Antibody Design Against a Pseudomonas Arc-like DNA Binding Domain-Containing Protein

The binder, an antibody Fv, covers a surface of this protein where helices meet strands and loops, and acidic side chains lie among hydrophobic ones. All structures and binding outcomes here are computed, not measured.

Target: MKRTDPQFKLRIPENLKAKVDDSAKANHRSVNAEIVARLEASFDEGVTLEKLVPVKKAQELSLIARRRIPDIVRQRIIKAINKAIAMGHSAASAEFYDLDLEGGLSGEEASDLLHGIDEELLNAGYEVEWDGPAAVTIFLWPPERA

Starting design: VH: QVQLQESGPGLVKPSETLSLTCTVSGGFINFSHLYWGWIRQPPGKGLEWIGSIDYSGSTYYNPSLKSRVTISVDTSKNQFSLKMNSMTAADTAVYYCARLNFLLRAGRDIYTTTYFAYWGQGTLVTVSS VL: QSALTQPPSVSGAPGQRVAISCTGSSAFSADDFVVHWYQQLPRTAPKLLIYGNYRRRSGVPDRFSGSQSGTSASLVITGLQPEDEADYFCQSTDRSLNAQVFGTGTKVTVL

Co-folded model of the target and the binder:
């Protein structure tokens, strides 16, 4: 961000400001840099690149995309649980092979991304079994009462 | 699907050190919800857990073997290894590597819910002069 | 001498029910006794059947079931079939030693 860049004032709802603040903190940058990056991404939706991007831009775009993975995983898990509820099943299953986490991330990086999801599920009372980073089973109750 | 393959010598002389390697394909070796373990089975006998290594690099060993066993990981090769010193005829067995999964439960130690989800095919190690 | 004791053998005719017990020593607590079960066919690696006392691994027939009470667990096979002839092992964790423990093993014979 340059001091000679144009400025304008923006009024936004308080809850949206909080979301931007949280995202800027997660992305380790100022609120202004966060907003600018989001506006740029909105004009480049889908990452339709006609030419080879510089490595620094590729790194930024990759990190932005990586931050969506926990939300994608979380939403698939919620959808699987809701389906299991609707069908009267005792367990839900979700798969993430299409995300290719093992091809694009280290085991440590994948573990860090998924850590919060485990805590949410445990706090909500679920029992959980991961079969690597690409498959999870969420148990709604024990199959048998002792 | 994850696959595990043991490799190493099938014959070891008494008092020498056994060195086995398990190569993991189809999955990360350093993932927070997995342990990696070694199990052995003397011919015609039961299963004996040798030891395990978790995602943080912490090792857990069978107390009866602990003084002569080392388990290690090479994340660059997606392998984990077993070294066992001072081999004797009593150590003749089929040696398996395995991936350990566990159930996450609120208020439970994850180690107490650990099970051997995937096994290698096993390799026979004979201790003989 | 294993901290998990199983009968050395059990037998039954095709179609019958057999049960395999797995009894923990004083090293185990009833509140924290979680048992897993493995089938080992001749000259093959063990295969997980039941985990978490009663949860069947994907692809395992529902004629296999597990249960736990106190420091004792049981694997039940109903509708016994010839291919069920194998060795069966239970496994649990000794928390005081941070050790994984396999049961003594049970040979199931189909008559």
């Amino acid at each position: 961000m340059k001091r000679t860049d144009p400025q304008f004032k923006l009024r936004i709802p308080e809850n949206l400001k909080a979301k931007v603040d949280d995202s800027a903190k997660a992305n380790h940058r100022s609120v202004n840099a966060e907003i600018v990056a989001r506006l740029e991404a909105s004009f480049d939706e889908g990452v339709t690149l006609e030419k080879l991007v510089p490595v620094k831009k590729a790194q930024e775009l990759s990190l932005i995309a990586r931050r969506r993975i926990p939300d994608i995983v979380r939403q698939r898990i919620i959808k699987a649980i809701n389906k299991a509820i609707a069908m009267g099943h005792s367990a839900a299953s979700a798969e993430f092979y299409d995300l290719d986490l093992e091809g694009g991330l280290s085991g440590e990086e994948a573990s860090d991304l998924l850590h919060g999801i485990d805590e949410e599920l445990l706090n909500a009372g679920y029992e959980v079994e991961w079969d690597g980073p690409a498959a999870v089973t969420i148990f709604l109750w024990p199959p048998e009462r002792a | 699907q994850v696959q595990l393959q043991e490799s190493g010598p099938g014959l070891v002389k008494p008092s020498e050190t056994l060195s086995l390697t398990c190569t993991v394909s189809g999955g990360f070796i350093n993932f927070s919800h997995l342990y990696w373990g070694w199990i052995r089975q003397p011919p015609g006998k039961g299963l004996e857990w040798i030891g395990s290594i978790d995602y943080s690099g912490s090792t857990y060993y069978n107390p009866s073997l602990k003084s002569r066993v080392t388990i290690s990981v090479d994340t660059s090769k997606n392998q984990f290894s077993l070294k066992m010193n001072s081999m004797t005829a009593a150590d003749t067995a089929v040696y398996y590597c395995a991936r350990l999964n566990f159930l996450l439960r609120a208020g439970r130690d994850i180690y107490t819910t650990t099970y051997f989800a995937y096994w290698g095919q096993g390799t026979l190690v004979t201790v003989s002069s | 001498q294993s901290a998990l004791t199983q009968p050395p053998s059990v037998s039954g005719a095709p179609g019958q029910r057999v049960a395999i017990s797995c009894t923990g020593s004083s090293a185990f607590s009833a509140d924290d006794f979680v048992v897993h079960w493995y089938q080992q066919l001749p000259r093959t690696a063990p295969k997980l059947l039941i985990y978490g006392n009663y949860r069947r691994r994907s692809g395992v027939p529902d004629r296999f079931s597990g249960s736990q009470s106190g420091t004792s667990a049981s694997l039940v096979i109903t509708g016994l079939q010839p291919e069920d002839e194998a060795d069966y092992f239970c496994q649990s964790t000794d928390r005081s030693l941070n050790a994984q423990v396999f049961g003594t093993g049970t040979k199931v014979t189909v008559l």

Binder residues are marked HC (heavy chain) or LC (light chain); unmarked residues are the target's. Numbering runs sequentially along each chain. Each design is made from the reference, the best so far.

1. Would HC Leu104Phe with LC Tyr51Asp/Tyr54Phe/Arg55Glu be preferred over the starting design? Prediction: No, the reference binds far better. In the reference, HC Leu104 in CDR-H3 rests against Asp118 and Val128, LC Tyr51 hydrogen-bonds to Glu129, and LC Arg55 forms a salt bridge with Glu127. The variant has no reliable pose, perhaps because it brings acids to an acidic strand.

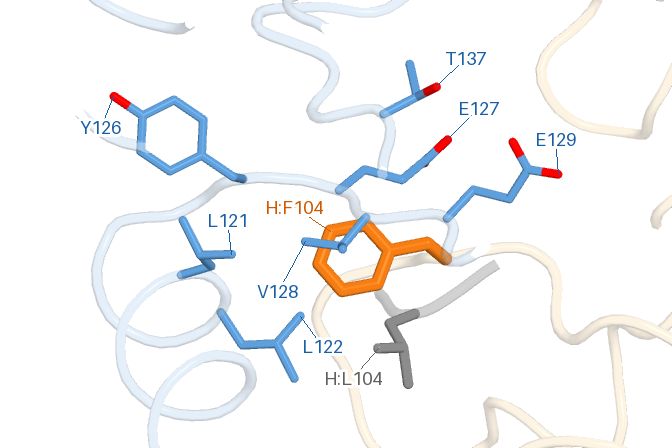
HC Leu104Phe laid onto the earlier pose near Leu122 and Val128, with the old side chain gray, the new one orange and target residues blue. These views use one predicted model apiece and draw its polar contacts as dashes; the text follows the consensus of the predictions, so the two can differ.

2. If we make HC Tyr115His, do we lose affinity? Prediction: No, we gain it. This CDR-H3 position hydrogen-bonds to Glu129 with either side chain, so the contacts do not explain the gain. This design becomes the reference.

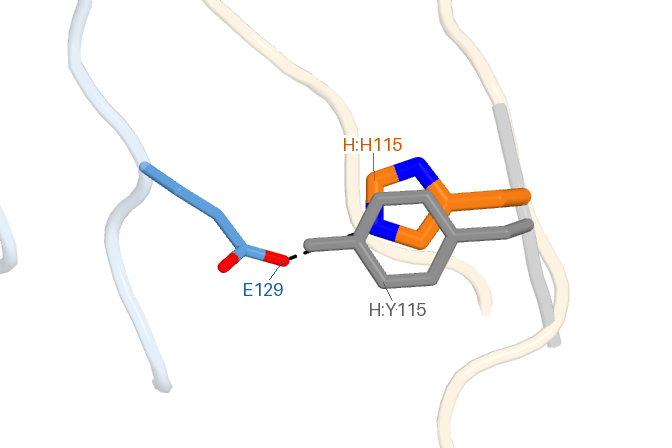
HC Tyr115His beside Glu129.

3. Suppose HC Phe28Ser/Phe31Ile and LC Asp31Ser/Tyr54Asn were introduced. What would happen to binding? Prediction: It would probably weaken greatly. In CDR-H1, HC Phe28 lies against Glu102, and HC Phe31 covers Ala110, Gly132 and Pro133; LC Tyr54 meets Pro142 and Pro143. Losing these rings may be why no dependable pose emerges.

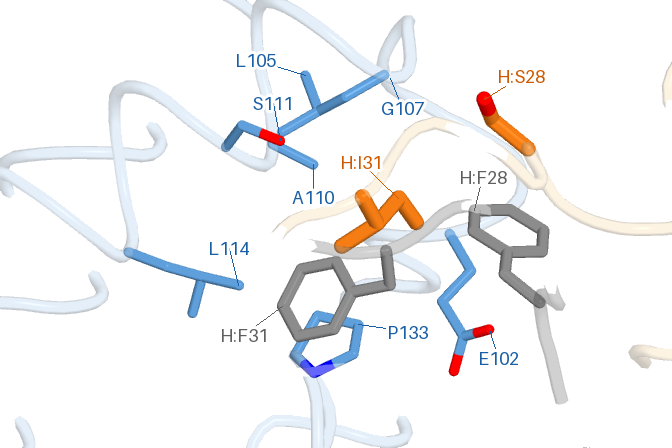
HC Phe28Ser/Phe31Ile near Glu102, Ala110 and Pro133.

4. If we introduced HC Phe31Tyr/Arg99Lys/Phe102Leu/Leu104Phe, should we expect improvement? Prediction: No, expect a steep decline. The changes affect the ring against Pro133, the salt bridge from HC Arg99 to Asp131 and the packing on Val128. They look chemically mild, yet the variant cannot be placed with confidence, and none can be singled out.

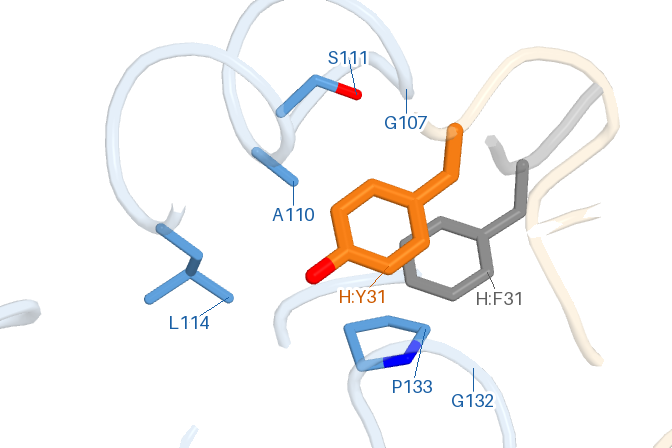
HC Phe31Tyr near Ala110, Gly132 and Pro133.

5. Evaluate the effect of HC Arg105Glu/Tyr118Lys with LC Tyr51His on affinity. Prediction: Affinity decreases. HC Glu105 puts a negative charge beside Glu127, where arginine made a salt bridge. HC Lys118 loses tyrosine's hydrogen bond and packing with Asp131, while LC His51 still bonds to Glu129 but leaves Phe139. Repulsion and lost packing may both contribute.

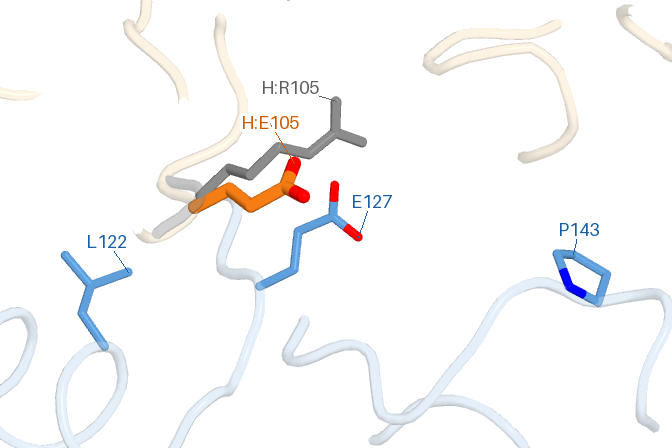
HC Arg105Glu near Glu127 and Pro143.

6. Would HC Ser32Asp/Arg105Gln with LC Tyr54Arg be preferred over the reference? Prediction: No; neither binds appreciably better. HC Asp32 trades a hydrogen bond with Ser111 for one with His115, and LC Arg54 keeps Pro143 but loses the bond to the Pro142 backbone. HC Gln105 replaces the Glu127 salt bridge with a hydrogen bond, suggesting that a neutral partner is tolerable there. The reference stays.

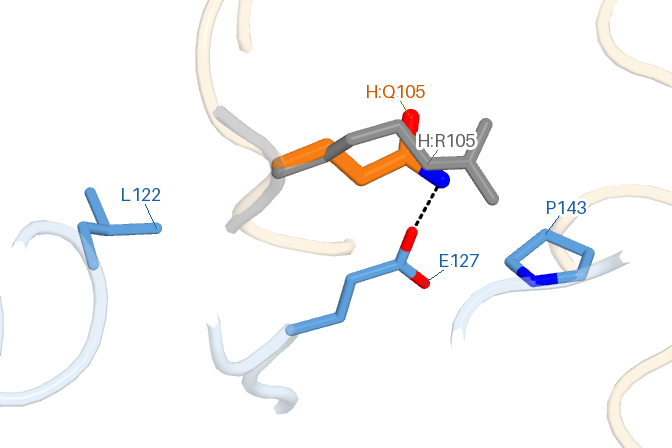
HC Arg105Gln near Glu127 and Pro143.

7. If we make HC Ser32Phe/Phe102Ser with LC Arg55Asp, do we lose affinity? Prediction: No, we gain it. HC Ser32 engaged only Ser111; phenylalanine keeps the backbone bond and spreads over Leu114, His115, Asp118 and Trp130. HC position 102 only grazes the target either way. LC Asp55 faces Glu127 with like charge, and the salt bridges to that residue disappear. The new packing plausibly outweighs this, though it is not tested alone. All three changes carry forward.

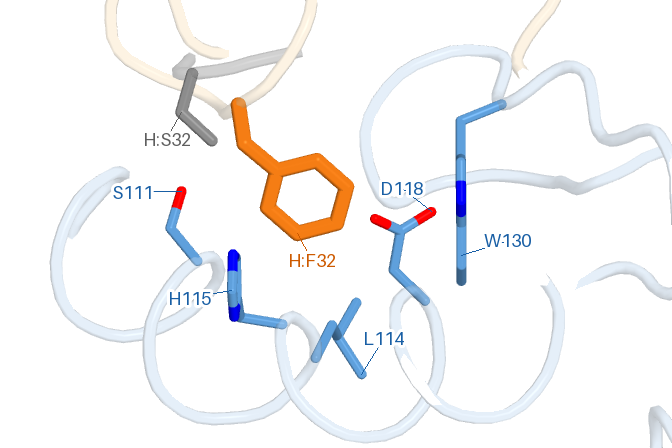
HC Ser32Phe among Leu114, His115 and Trp130.

8. Suppose HC Phe32Met/Ser102Val and LC Asp55Arg were introduced. What would happen to binding? Prediction: Probably little change at all. HC Met32 covers most of the same patch, missing Asp118, and HC Val102 remains peripheral. LC Arg55 and HC Arg105 regain their salt bridges to Glu127. Gains and losses may cancel, and the reference stays.

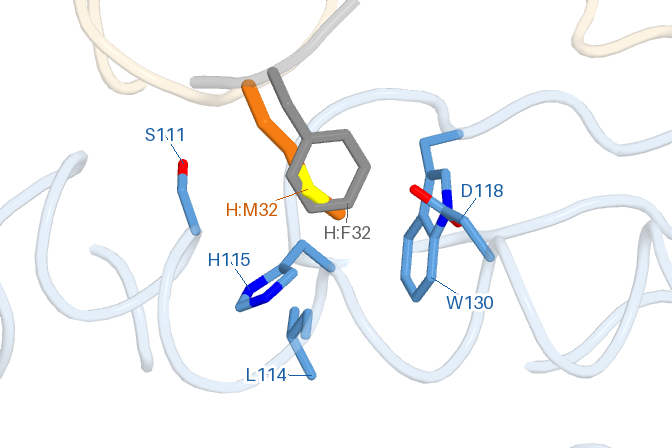
HC Phe32Met among Leu114, His115 and Trp130.

9. If we introduced HC Leu104His/Ala106Trp with LC Gly52Asp, should we expect improvement? Prediction: No, expect a large decline. HC His104 keeps the backbone pairing with Val128 and adds a hydrogen bond to Asp118, while HC Trp106 leans on Leu122, which alanine only brushed. However, LC Asp52 brings negative charge near Glu127. That charge or the tryptophan's bulk could be responsible.

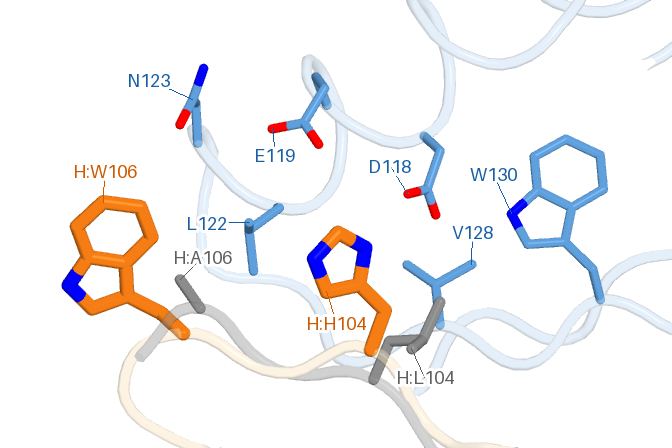
HC Leu104His/Ala106Trp near Asp118, Leu122 and Val128.

10. Evaluate the effect of HC Ser102Pro/Leu104His with LC Asp31Ser on affinity. Prediction: Affinity decreases. HC His104 again bonds to Asp118 and touches Leu122 in place of leucine's packing on Val128. HC Pro102 hardly meets the target, and LC position 31 has no lasting contact before or after. Proline may constrain CDR-H3 unfavorably, but histidine, shared with design 9, is also suspect.

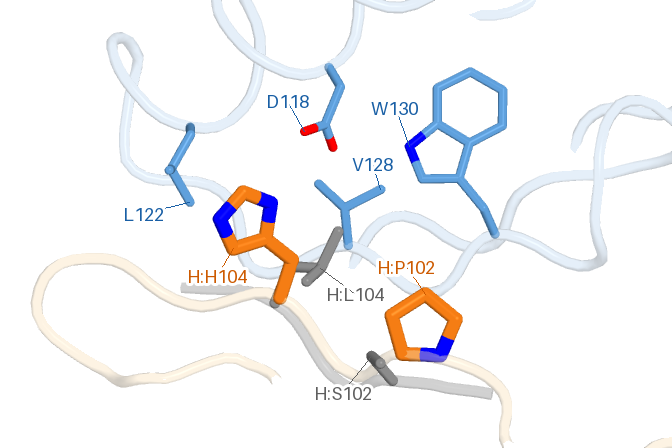
HC Ser102Pro/Leu104His near Asp118, Val128 and Trp130.

11. Would HC Ser102Val be preferred over the reference? Prediction: No, the reference binds better. Both side chains merely skim Val128, Glu129 and Trp130, so contacts offer no explanation. Serine may better suit the loop's shape or exposure to water. Design 8's other changes may have offset this cost.

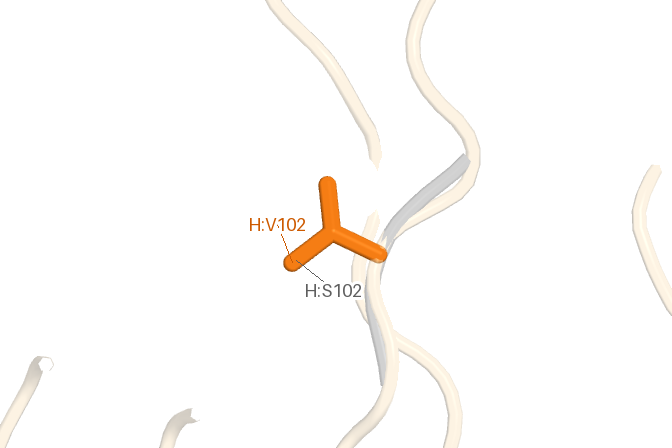
HC Ser102Val, with no target residue close enough to draw.

12. If we make HC Leu104Arg/Ala106Gly with LC Asp31Glu/Asp55Lys, do we lose affinity? Prediction: No, we gain it. HC Arg104 keeps the Val128 backbone pairing, lies along Leu122 and forms a salt bridge with Asp118, which neither leucine nor histidine made. LC Lys55 turns repulsion at Glu127 into a salt bridge. HC Gly106 and LC Glu31 make little or no contact. Better charge matching is the likely reason, though the credit cannot be divided. This becomes the reference.

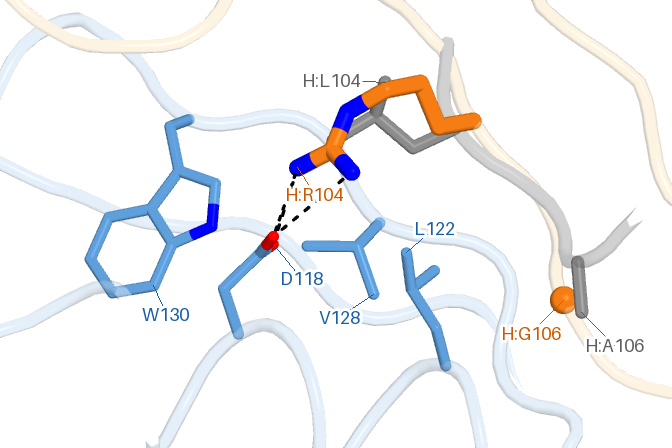
HC Leu104Arg/Ala106Gly near Asp118, Leu122 and Val128.

13. Suppose HC Phe31Ile/Phe32Gly/Ser102Thr were introduced. What would happen to binding? Prediction: It would probably weaken sharply. The reference's adjacent rings cover Ala110, Leu114, Trp130 and Pro133. Without them the binder sits differently: HC Ile31 moves to Glu102 and Gly107, HC Gly32 scarcely reaches the target, and HC Thr102 pairs with the Gly132 backbone. The rings probably anchor the pose.

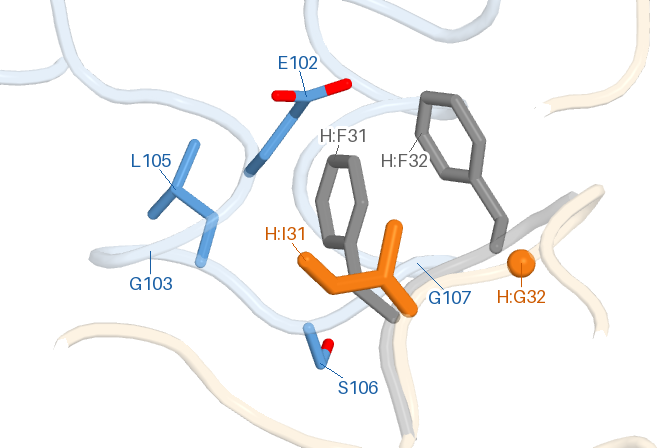
HC Phe31Ile/Phe32Gly near Glu102 and Gly107, with the old binder laid onto the new pose.

14. If we introduced HC Phe31Tyr, should we expect improvement? Prediction: No, expect a large decline. The ring keeps most neighbors but loses Leu114 and picks up Gly107. HC Phe28 also loses Leu101, HC Phe32 loses Trp130, and HC Asn101 loses its hydrogen bond to Asp131. The added hydroxyl seems to fit this largely nonpolar site poorly, which may also help explain design 4.

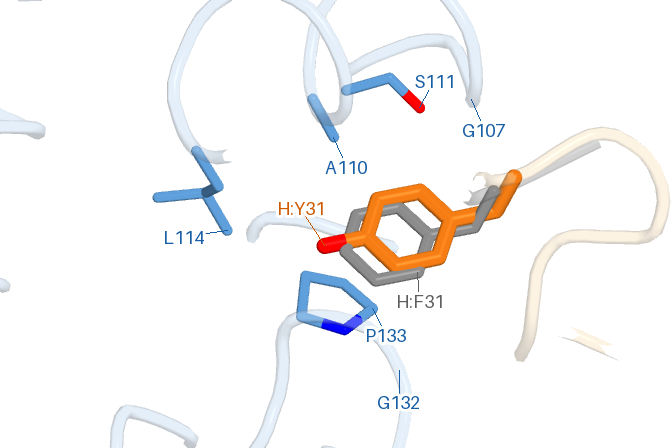
HC Phe31Tyr near Ala110, Leu114 and Pro133.

Design 12 is the best overall, predicted to bind far better than the start, with a confidently modelled interface. It carries HC Ser32Phe/Phe102Ser/Leu104Arg/Ala106Gly/Tyr115His and LC Asp31Glu/Arg55Lys.

Final design: VH: QVQLQESGPGLVKPSETLSLTCTVSGGFINFFHLYWGWIRQPPGKGLEWIGSIDYSGSTYYNPSLKSRVTISVDTSKNQFSLKMNSMTAADTAVYYCARLNSLRRGGRDIYTTTHFAYWGQGTLVTVSS VL: QSALTQPPSVSGAPGQRVAISCTGSSAFSAEDFVVHWYQQLPRTAPKLLIYGNYKRRSGVPDRFSGSQSGTSASLVITGLQPEDEADYFCQSTDRSLNAQVFGTGTKVTVL

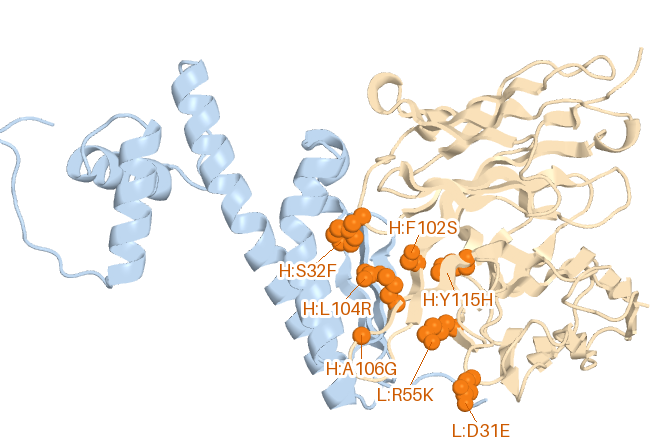
The final complex, target pale blue and binder pale orange, with side chains that differ from the start as orange spheres.

The predictions favor hydrophobic CDR-H1 side chains against the target's helices and adjoining loops: phenylalanine at HC 28 and especially HC 31, and phenylalanine or perhaps methionine at HC 32, over Leu114 and Trp130.

Toward the acidic residues, they favor positive charges and hydrogen-bond donors: HC Arg104 at Asp118, LC Lys55 at Glu127, HC His115 and LC Tyr51 at Glu129, and HC Arg99 and HC Tyr118 at Asp131. Single changes support histidine over tyrosine at HC 115 and serine over valine at HC 102.

The clearest thing to avoid is tyrosine at HC 31. Removing the CDR-H1 rings, placing phenylalanine or histidine at HC 104, and adding acids near Glu127 also look unfavorable, but that evidence comes from combined changes, and design 7 improves despite such an acid.